Designing a nanobody against a Selaginella protein kinase

The target was a protein kinase domain-containing protein from Selaginella moellendorffii.

Target sequence: MITNTRGYAAPEVSSGGALTTKSEVYSFGVVLCVLLSGQTDVAALNPVALLKQKLKRLMDPKLEKSYNGSQARTIQQTALKCIQRDPMQRPDMIRVEAWLRSLLLHT

Starting nanobody, numbered sequentially rather than by an antibody scheme: QVQLVESGGGLVQPGRSLRLSCAASGYNFLILDLAWYRQAPGKQRELVASIDDIGRTNYADSVKGRFTISRDNGKNTVYLQMNSLKPEDTAVYYCNVRIIDYWGQGTQVTVSS

Modelled complex:
Amino acid sequence: MITNTRGYAAPEVSSGGALTTKSEVYSFGVVLCVLLSGQTDVAALNPVALLKQKLKRLMDPKLEKSYNGSQARTIQQTALKCIQRDPMQRPDMIRVEAWLRSLLLHT
Amino acid sequence: QVQLVESGGGLVQPGRSLRLSCAASGYNFLILDLAWYRQAPGKQRELVASIDDIGRTNYADSVKGRFTISRDNGKNTVYLQMNSLKPEDTAVYYCNVRIIDYWGQGTQVTVSS
């Protein structure tokens, strides 16, 4: 499961805590960070520091600005909420899905 | 570009009320967690109130029962209703998008008899 993979595991899981739906939300947030940034060494990744950068600095340069800025910002904000240290502050997947679904309505 | 624009500050007498507004643009407002902070001269900036995307609120003990944070998602605006103002509430009040740590320019509130 991706939630136990090094670099993707929520802090509470890495510290020996149980897997929960909130820990899976965290791992999904790391997946989004990888998707935006193109960073492949996930174990060395600092997703909070990376996601807090301005969009232009965050985004994978291989995309050569072939991305929609508004959609990318929505994904960035979603990822930031998913990777909050306190599991109770993380959204459930229903809220995450709703935010990401809004991107389809603009295409 | 994210912008946060605070308004509604001013000079008021103790016991009076003010309503601060913060208009946000450049992000999907629906997913933002928002907060008001304040900073008096020579003091550190302190959290006053916060509101998350589903409307859950938190308040500093010094303002509970007197201040109310709210949001209007249709206007992309967060508010701070400040009642029963005291001289110790004198500060520059800042709007903040908590998770990305982005700040407005601030609005001055002065409570003086």
């Amino acid at each position: 499961m991706i939630t136990n993979t090094r670099g993707y595991a929520a802090p509470e899981v890495s510290s020996g805590g149980a897997l929960t739906t909130k820990s899976e939300v965290y791992s999904f947030g790391v997946v989004l960070c990888v998707l935006l940034s193109g960073q492949t060494d996930v174990a060395a990744l600092n997703p909070v520091a990376l996601l807090k950068q301005k969009l232009k600095r965050l985004m994978d340069p291989k995309l050569e600005k072939s991305y929609n800025g508004s959609q990318a910002r929505t994904i960035q904000q979603t990822a930031l909420k998913c990777i909050q240290r306190d599991p109770m502050q993380r959204p459930d997947m229903i809220r995450v899905e709703a935010w990401l679904r809004s991107l389809l309505l603009h295409t | 570009q994210v912008q946060l624009v605070e308004s509604g500050g001013g000079l008021v007498q103790p016991g009076r009320s003010l309503r601060l507004s913060c208009a946000a643009s450049g992000y999907n407002f629906l997913i933002l967690d928002l907060a008001w902070y304040r900073q008096a001269p020579g003091k550190q900036r302190e959290l006053v109130a916060s509101i998350d995307d589903i409307g859950r609120t938190n308040y500093a003990d010094s303002v509970k029962g007197r201040f109310t944070i709210s949001r209007d998602n249709g206007k992309n605006t967060v508010y701070l209703q400040m009642n029963s103002l005291k001289p110790e509430d004198t500060a520059v009040y800042y709007c903040n998008v908590r998770i990305i740590d982005y700040w407005g320019q601030g609005t001055q509130v002065t409570v003086s008899s």

Every structure and binding outcome here was predicted from a modeled interface, not measured.

When p.Gly26Phe and p.Ile31Leu were modeled in the first candidate, the complex with the target was destabilized. In the starting binder's CDR1 loop, Gly26 had grazed target Arg73, while Ile31 had rested against target Gln77 and Trp99 and hydrogen-bonded to Lys81 through its backbone. The variant could not be placed reliably, leaving it unclear whether the added ring or the shifted branch was responsible.

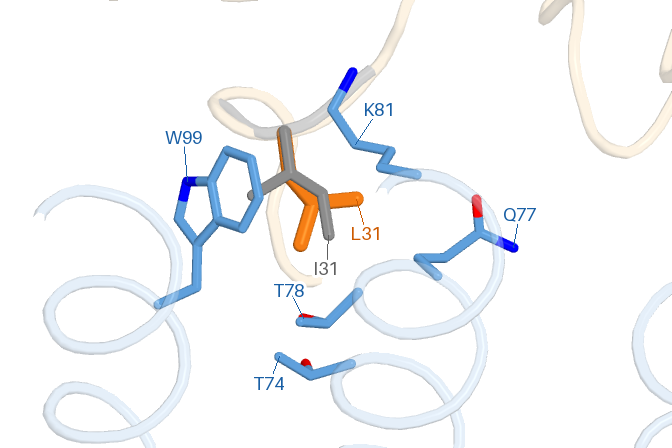
The p.Ile31Leu swap near target Gln77, Lys81 and Trp99, with the old side chain gray, the new one orange and target residues blue. Only one of the repeated predictions is pictured each time, with dashes for its possible hydrogen bonds; the text follows the consensus of the predictions, so the two can differ.

Where p.Leu30Ile, p.Asp52Asn and p.Arg56Ser were made, predicted affinity was roughly preserved. Binder positions 30 and 52 had no lasting contact with the target before or after. Serine removed a positive charge that had sat in CDR2 near the similarly charged target Arg95, but any relief brought no net gain, and the starting design stayed.

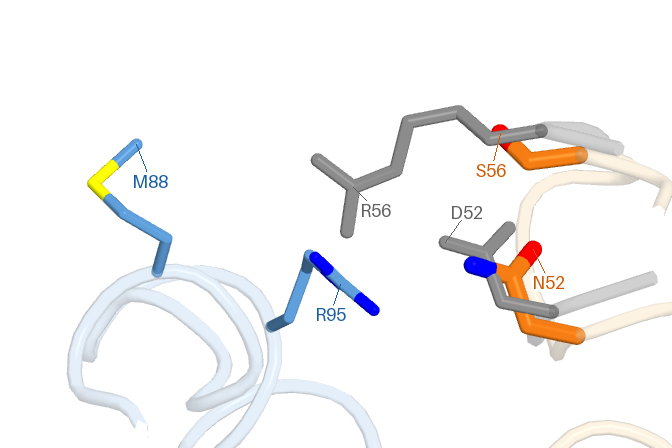
The p.Arg56Ser and p.Asp52Asn swaps, with target Met88 and Arg95.

Together, p.Asn28Gly and p.Asp53Trp yielded a binder predicted to grip the target far less firmly than the best design so far. Binder Asn28 had made a backbone hydrogen bond to target Gln77. Binder Asp53, in CDR2, had formed salt bridges with target Lys81 and Arg95 while lying against Trp99. No dependable pose emerged, but tryptophan cannot supply that negative charge, and glycine may have loosened CDR1.

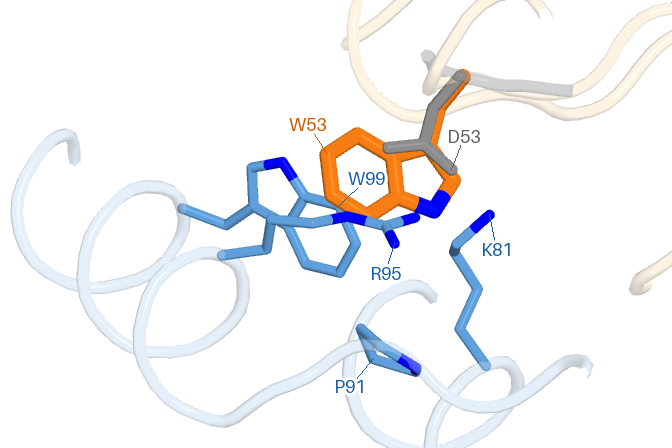
The p.Asp53Trp swap, laid onto the earlier design's pose, with target Lys81, Arg95 and Trp99.

The effect of p.Asn28Val and p.Leu32Ile on predicted binding was a large reduction. Both lay in CDR1 by target Gln77, which binder Asn28 had hydrogen-bonded and Leu32 had only brushed. The variant's placement was uncertain. Asparagine accepts backbone shapes that valine resists, so a distorted loop was one possibility, though these swaps were not tested apart.

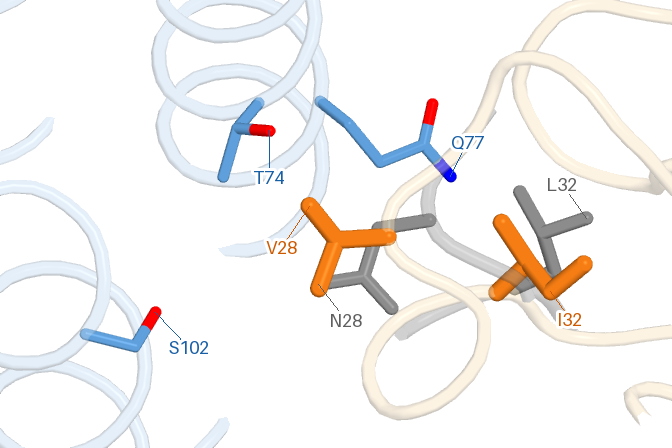
The p.Asn28Val and p.Leu32Ile swaps, with target Thr74 and Gln77.

With p.Tyr27Met, p.Leu32Ile and p.Ile99Leu, the binder was predicted to bind more readily. Met27 gave up most of tyrosine's contact with target Arg73 and Gln77, whereas Ile32 settled against Gln77. In CDR3, Leu99 still nestled against target Leu80, Lys81 and Gln84, although the backbone hydrogen bond to Lys52 disappeared. Binder Ile31 also reached target Thr74, and binder Ile100 reached Gln76. Closer overall fit may have explained the gain, which could not be assigned to one swap. All three were carried forward in the new best design so far.

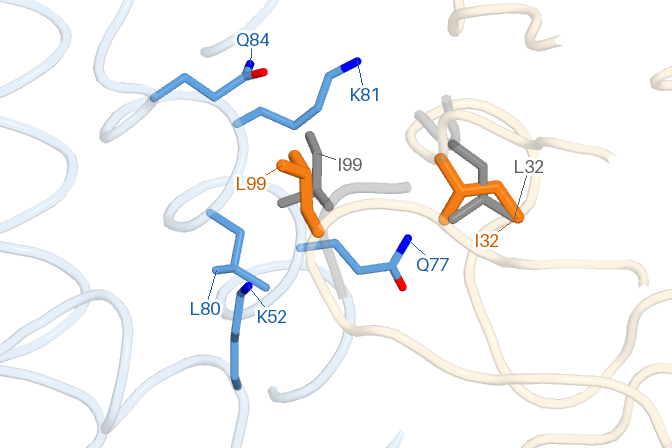
The p.Ile99Leu and p.Leu32Ile swaps, with target Lys52, Gln77, Leu80, Lys81 and Gln84.

The p.Arg98Gln, p.Ile100Met and p.Asp101Gln variant was computed to bind much like the best design so far. Within CDR3, Gln98 lost arginine's hydrogen bond to target Gln84, and Gln101 lost a faint touch on Lys52. Met100 added target Gln77 to the existing contacts with Gln76 and Leu80. These changes were either minor or offsetting, and none was kept.

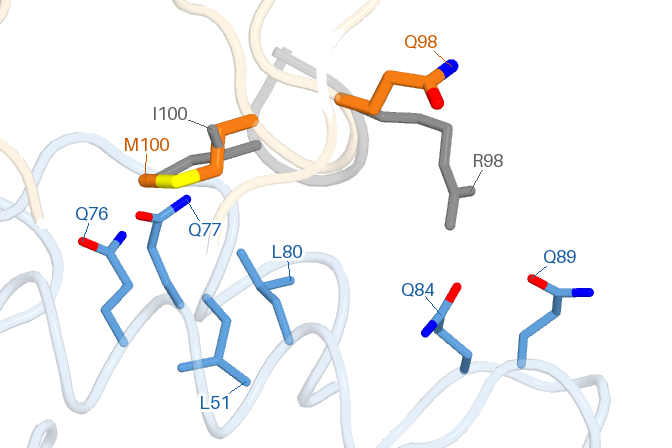
The p.Ile100Met and p.Arg98Gln swaps, with target Gln76, Gln77, Leu80 and Gln84.

When p.Ile32Leu and p.Ile100Leu were modeled, the stability of the complex was essentially unaffected. Binder Leu32 eased away from target Gln77, while Leu100 picked up that residue and retained Gln76 and Leu80. Both sites apparently tolerated either branching pattern, which also cast suspicion on Val28 in the earlier candidate pairing it with Ile32. Neither swap was adopted.

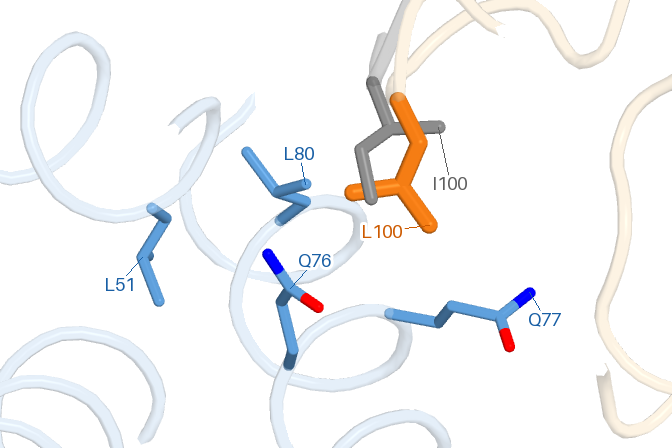
The p.Ile100Leu swap, with target Gln76, Gln77 and Leu80.

Where p.Gly26Glu and p.Asp53Tyr were made, predicted affinity fell steeply. Binder Gly26 had by then acquired a backbone hydrogen bond to target Arg73; Glu26 merely skimmed that residue despite their opposite charges. Tyr53 lay against target Lys81, Arg95 and Trp99, but the salt bridges were gone, and binder Ile54 lost contact with Arg95. Touching the same residues was probably no substitute for pairing their charges, though either swap could have contributed.

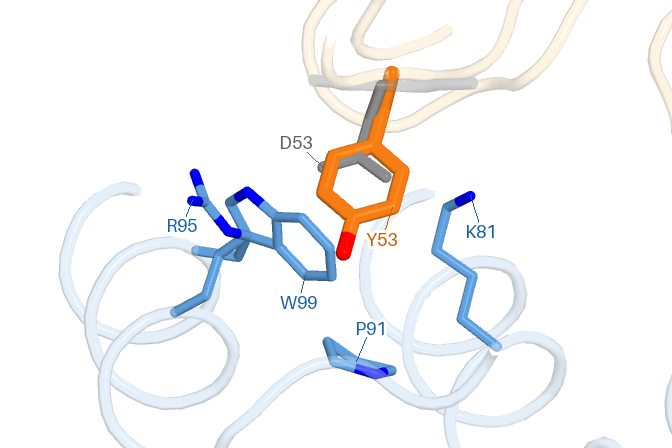
The p.Asp53Tyr swap, with target Lys81, Arg95 and Trp99.

The swaps p.Arg56Ile and p.Leu99Lys yielded a much looser predicted grip. Binder Arg56 had only grazed target Met88, whereas Leu99 had fitted against Leu80, Lys81 and Gln84. The model found no trustworthy arrangement for the variant. Since Arg56 had proved replaceable earlier, Lys99 was the likelier cause, bringing a positive charge to a partly greasy patch beside target Lys81.

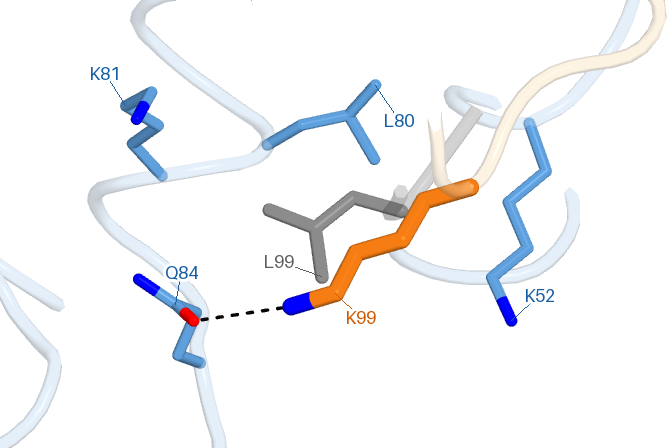
The p.Leu99Lys swap, with target Lys52, Leu80, Lys81 and Gln84.

Judged against the best design so far, the effect of p.Ile31Phe, p.Asp53Arg and p.Ile100Val was a large drop in predicted binding. No reliable pose was available, so only the original contacts offered clues. Arg53 reversed the binder charge facing target Lys81 and Arg95, probably turning attraction into repulsion. Phe31 added bulk where isoleucine had met target Thr74, Gln77 and Trp99, and Val100 shortened a side chain that had reached Gln76 and Leu80.

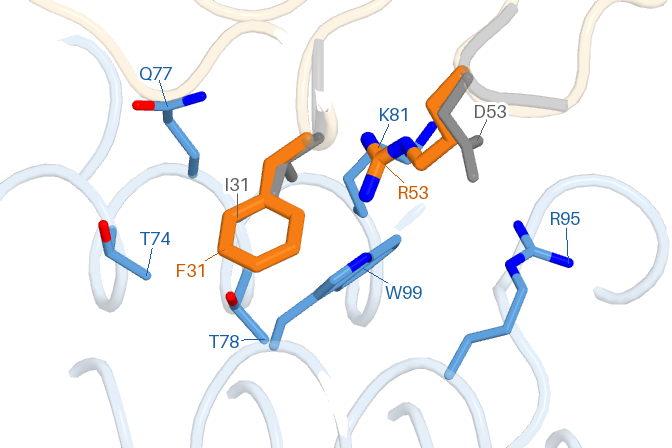
The p.Ile31Phe and p.Asp53Arg swaps, laid onto the earlier design's pose, with target Gln77, Lys81, Arg95 and Trp99.

Carrying p.Gly26Asn and p.Asp33Tyr, the binder was expected to bind far less readily. Its position on the target was unresolved. Binder Asp33, in CDR1, had leaned against target Lys81 and formed a salt bridge with it, which neutral tyrosine could not reproduce. Giving binder position 26 a side chain may also have disturbed its backbone bond to target Arg73.

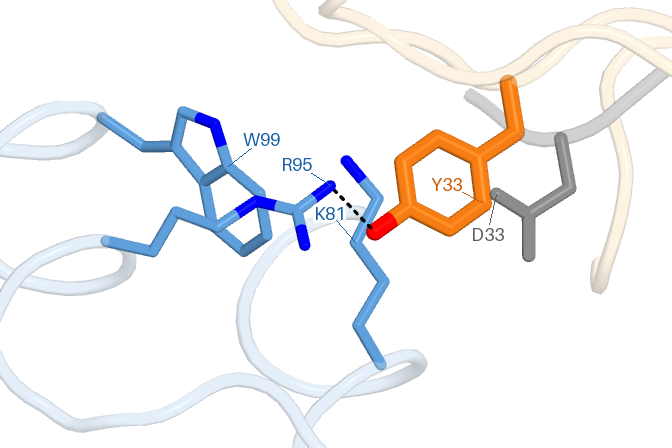
The p.Asp33Tyr swap, with target Lys81, Arg95 and Trp99.

The p.Gly26Glu, p.Asn28Ile and p.Ile31Phe variant was a far weaker predicted binder than the best design so far. The replaced CDR1 residues had made backbone hydrogen bonds to target Arg73, Gln77 and Lys81, respectively, and the variant had no convincing pose. Side chains influence how a loop folds, so swapping them can plausibly break bonds that only the backbone makes.

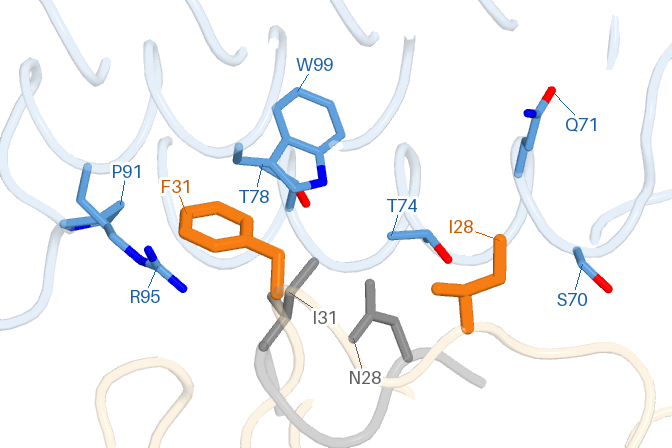
The p.Ile31Phe and p.Asn28Ile swaps, with target Thr74, Thr78, Arg95 and Trp99.

When p.Met27Leu and p.Ile100Gln were modeled, the complex was stabilized. Binder Met27 had scarcely reached target Gln77, but Leu27 lay against both Arg73 and Gln77, whose side chains offer nonpolar stretches beneath their polar tips. Binder Gln100 kept contact with target Leu80 and let go of Gln76. The contacts pointed toward leucine as the source of the gain, without isolating it. Both swaps entered the new best design so far.

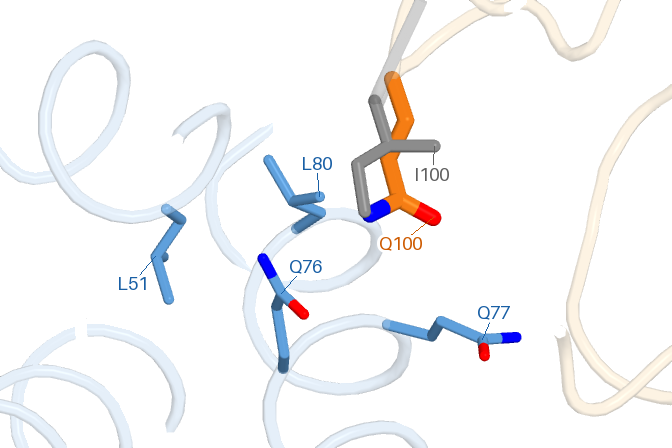
The p.Ile100Gln swap, with target Gln76, Gln77 and Leu80.

Where p.Leu27Tyr, p.Ile32Leu and p.Leu99Val were made, computed affinity dropped sharply. Binder Tyr27 failed to hold target Arg73 and Gln77, although it had touched both in the starting design, and neighboring Gly26 lost its hydrogen bond to Arg73. The shorter Val99 retained target Leu80 and Gln84 but no longer reached Lys81. Position 32 only brushed Gln77 either way, so the other swaps were the likelier causes.

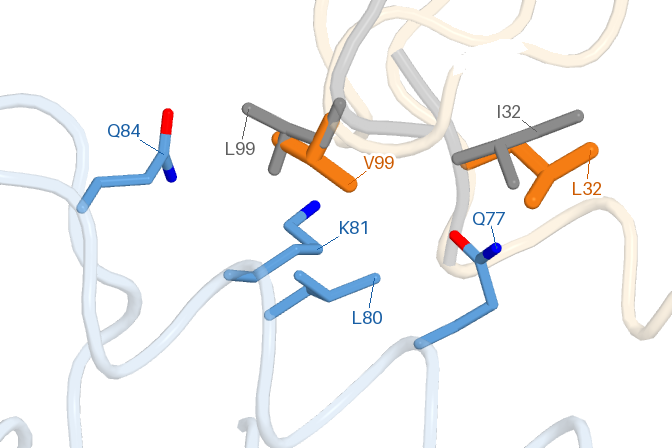
The p.Leu99Val and p.Ile32Leu swaps, with target Gln77, Leu80, Lys81 and Gln84.

Combining p.Ile31Leu and p.Asp53Tyr yielded a binder predicted to hold the target far less firmly. Leu31 traded target Thr74 for Thr78 but kept Gln77, Trp99 and the backbone bond to Lys81. Tyr53 again replaced the salt bridges to target Lys81 and Arg95 with simple contact, and binder Ile54 again lost Arg95. This repetition with a different accompanying swap strengthened the inference that the charge at position 53 mattered.

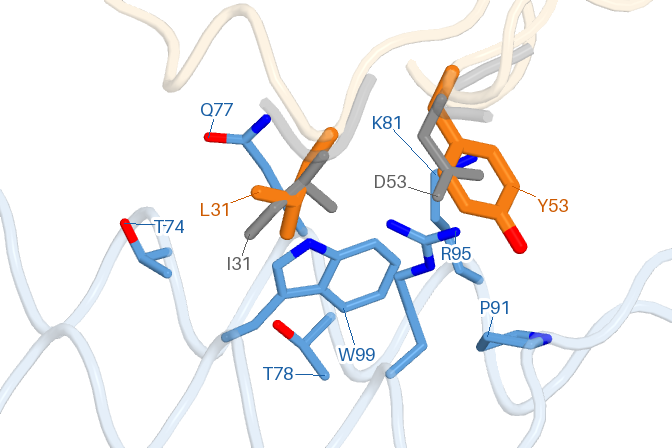
The p.Ile31Leu and p.Asp53Tyr swaps, with target Thr74, Thr78, Lys81, Arg95 and Trp99.

The effect of p.Gly26Gln and p.Ile31Phe on modeled binding was a large reduction. Binder Gln26 lost the backbone bond to target Arg73. Phe31 stayed against target Trp99 but shifted toward Thr78, Pro91, Arg95 and Val96, abandoning Thr74, Gln77 and its bond to Lys81. Binder Asn28 lost its hydrogen bonds to target Thr74 and Gln77, and Asp53 left Trp99. New contacts from binder Leu30 to Trp99, Ile32 to Gln77 and Asp53 to Lys81 did not compensate, suggesting that the added bulk had pushed CDR1 out of register.

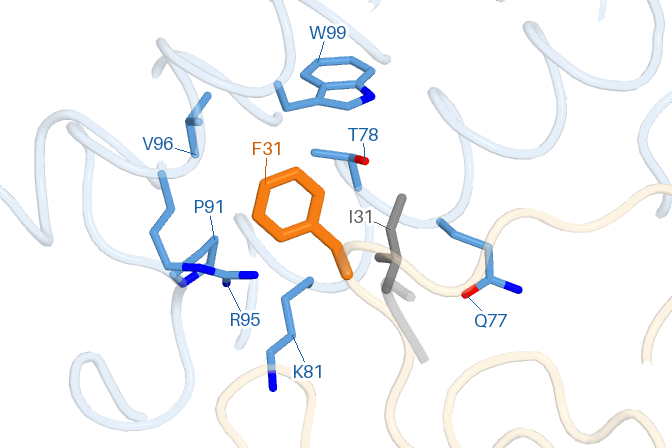
The p.Ile31Phe swap, with target Thr78, Pro91, Arg95, Val96 and Trp99.

With p.Leu27Phe and p.Arg98Lys, the binder was predicted to bind about as before. Phe27 touched target Arg73 and Gln77 only lightly, and Lys98 lost the hydrogen bond to Gln84, while binder Ile32 drew closer to Gln77. The contacts did not fully explain the tie, but it cautioned against treating Leu27 or Arg98 as essential. Neither swap was kept.

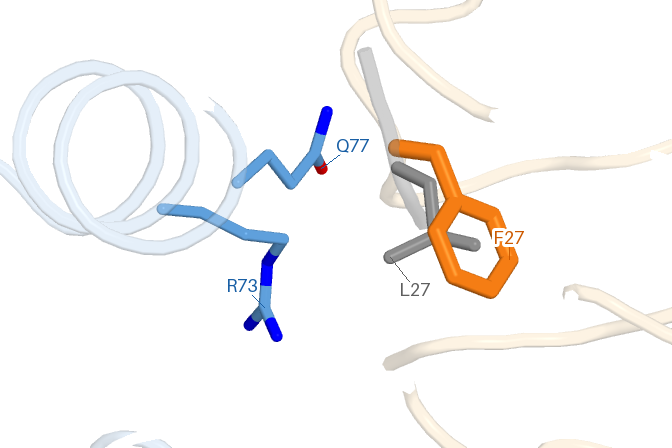
The p.Leu27Phe swap, with target Arg73 and Gln77.

The best design overall therefore differed from the start by p.Tyr27Leu, p.Leu32Ile, p.Ile99Leu and p.Ile100Gln. It was predicted to bind far better than the starting nanobody, with moderate confidence in the modeled interface.

Final sequence: QVQLVESGGGLVQPGRSLRLSCAASGLNFLIIDLAWYRQAPGKQRELVASIDDIGRTNYADSVKGRFTISRDNGKNTVYLQMNSLKPEDTAVYYCNVRLQDYWGQGTQVTVSS

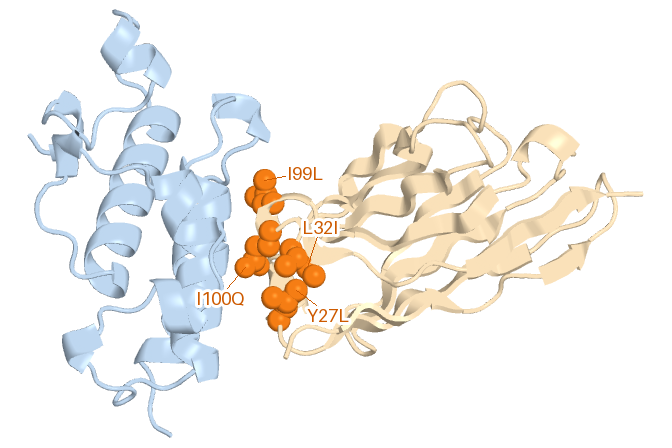
The whole final complex, with the target pale blue, the binder pale orange and side chains differing from the start as orange spheres.

Against this largely helical site, the predictions favored acidic side chains facing the target's positive charges: binder Asp33 at Lys81, and Asp53 at Lys81 and Arg95, with Ile54 resting on Arg95. In CDR1 they favored Gly26, Asn28 and Ile31, whose backbones bonded to target Arg73, Gln77 and Lys81, with Asn28 also bonding to Thr74 and Ile31 fitting against Thr74, Gln77 and Trp99. Medium-sized nonpolar side chains suited binder position 27, against target Arg73 and Gln77, and position 99, against Leu80, Lys81 and Gln84; the best design had leucine at both. Binder positions 30, 32, 52, 56, 98, 100 and 101 tolerated some variation.

Because swaps always came in groups, the warnings remained inferences. The predictions argued against removing or reversing the negative charge at binder positions 33 and 53, adding a side chain at 26, replacing Asn28, reshaping or enlarging Ile31, and putting a positive or shorter residue at 99.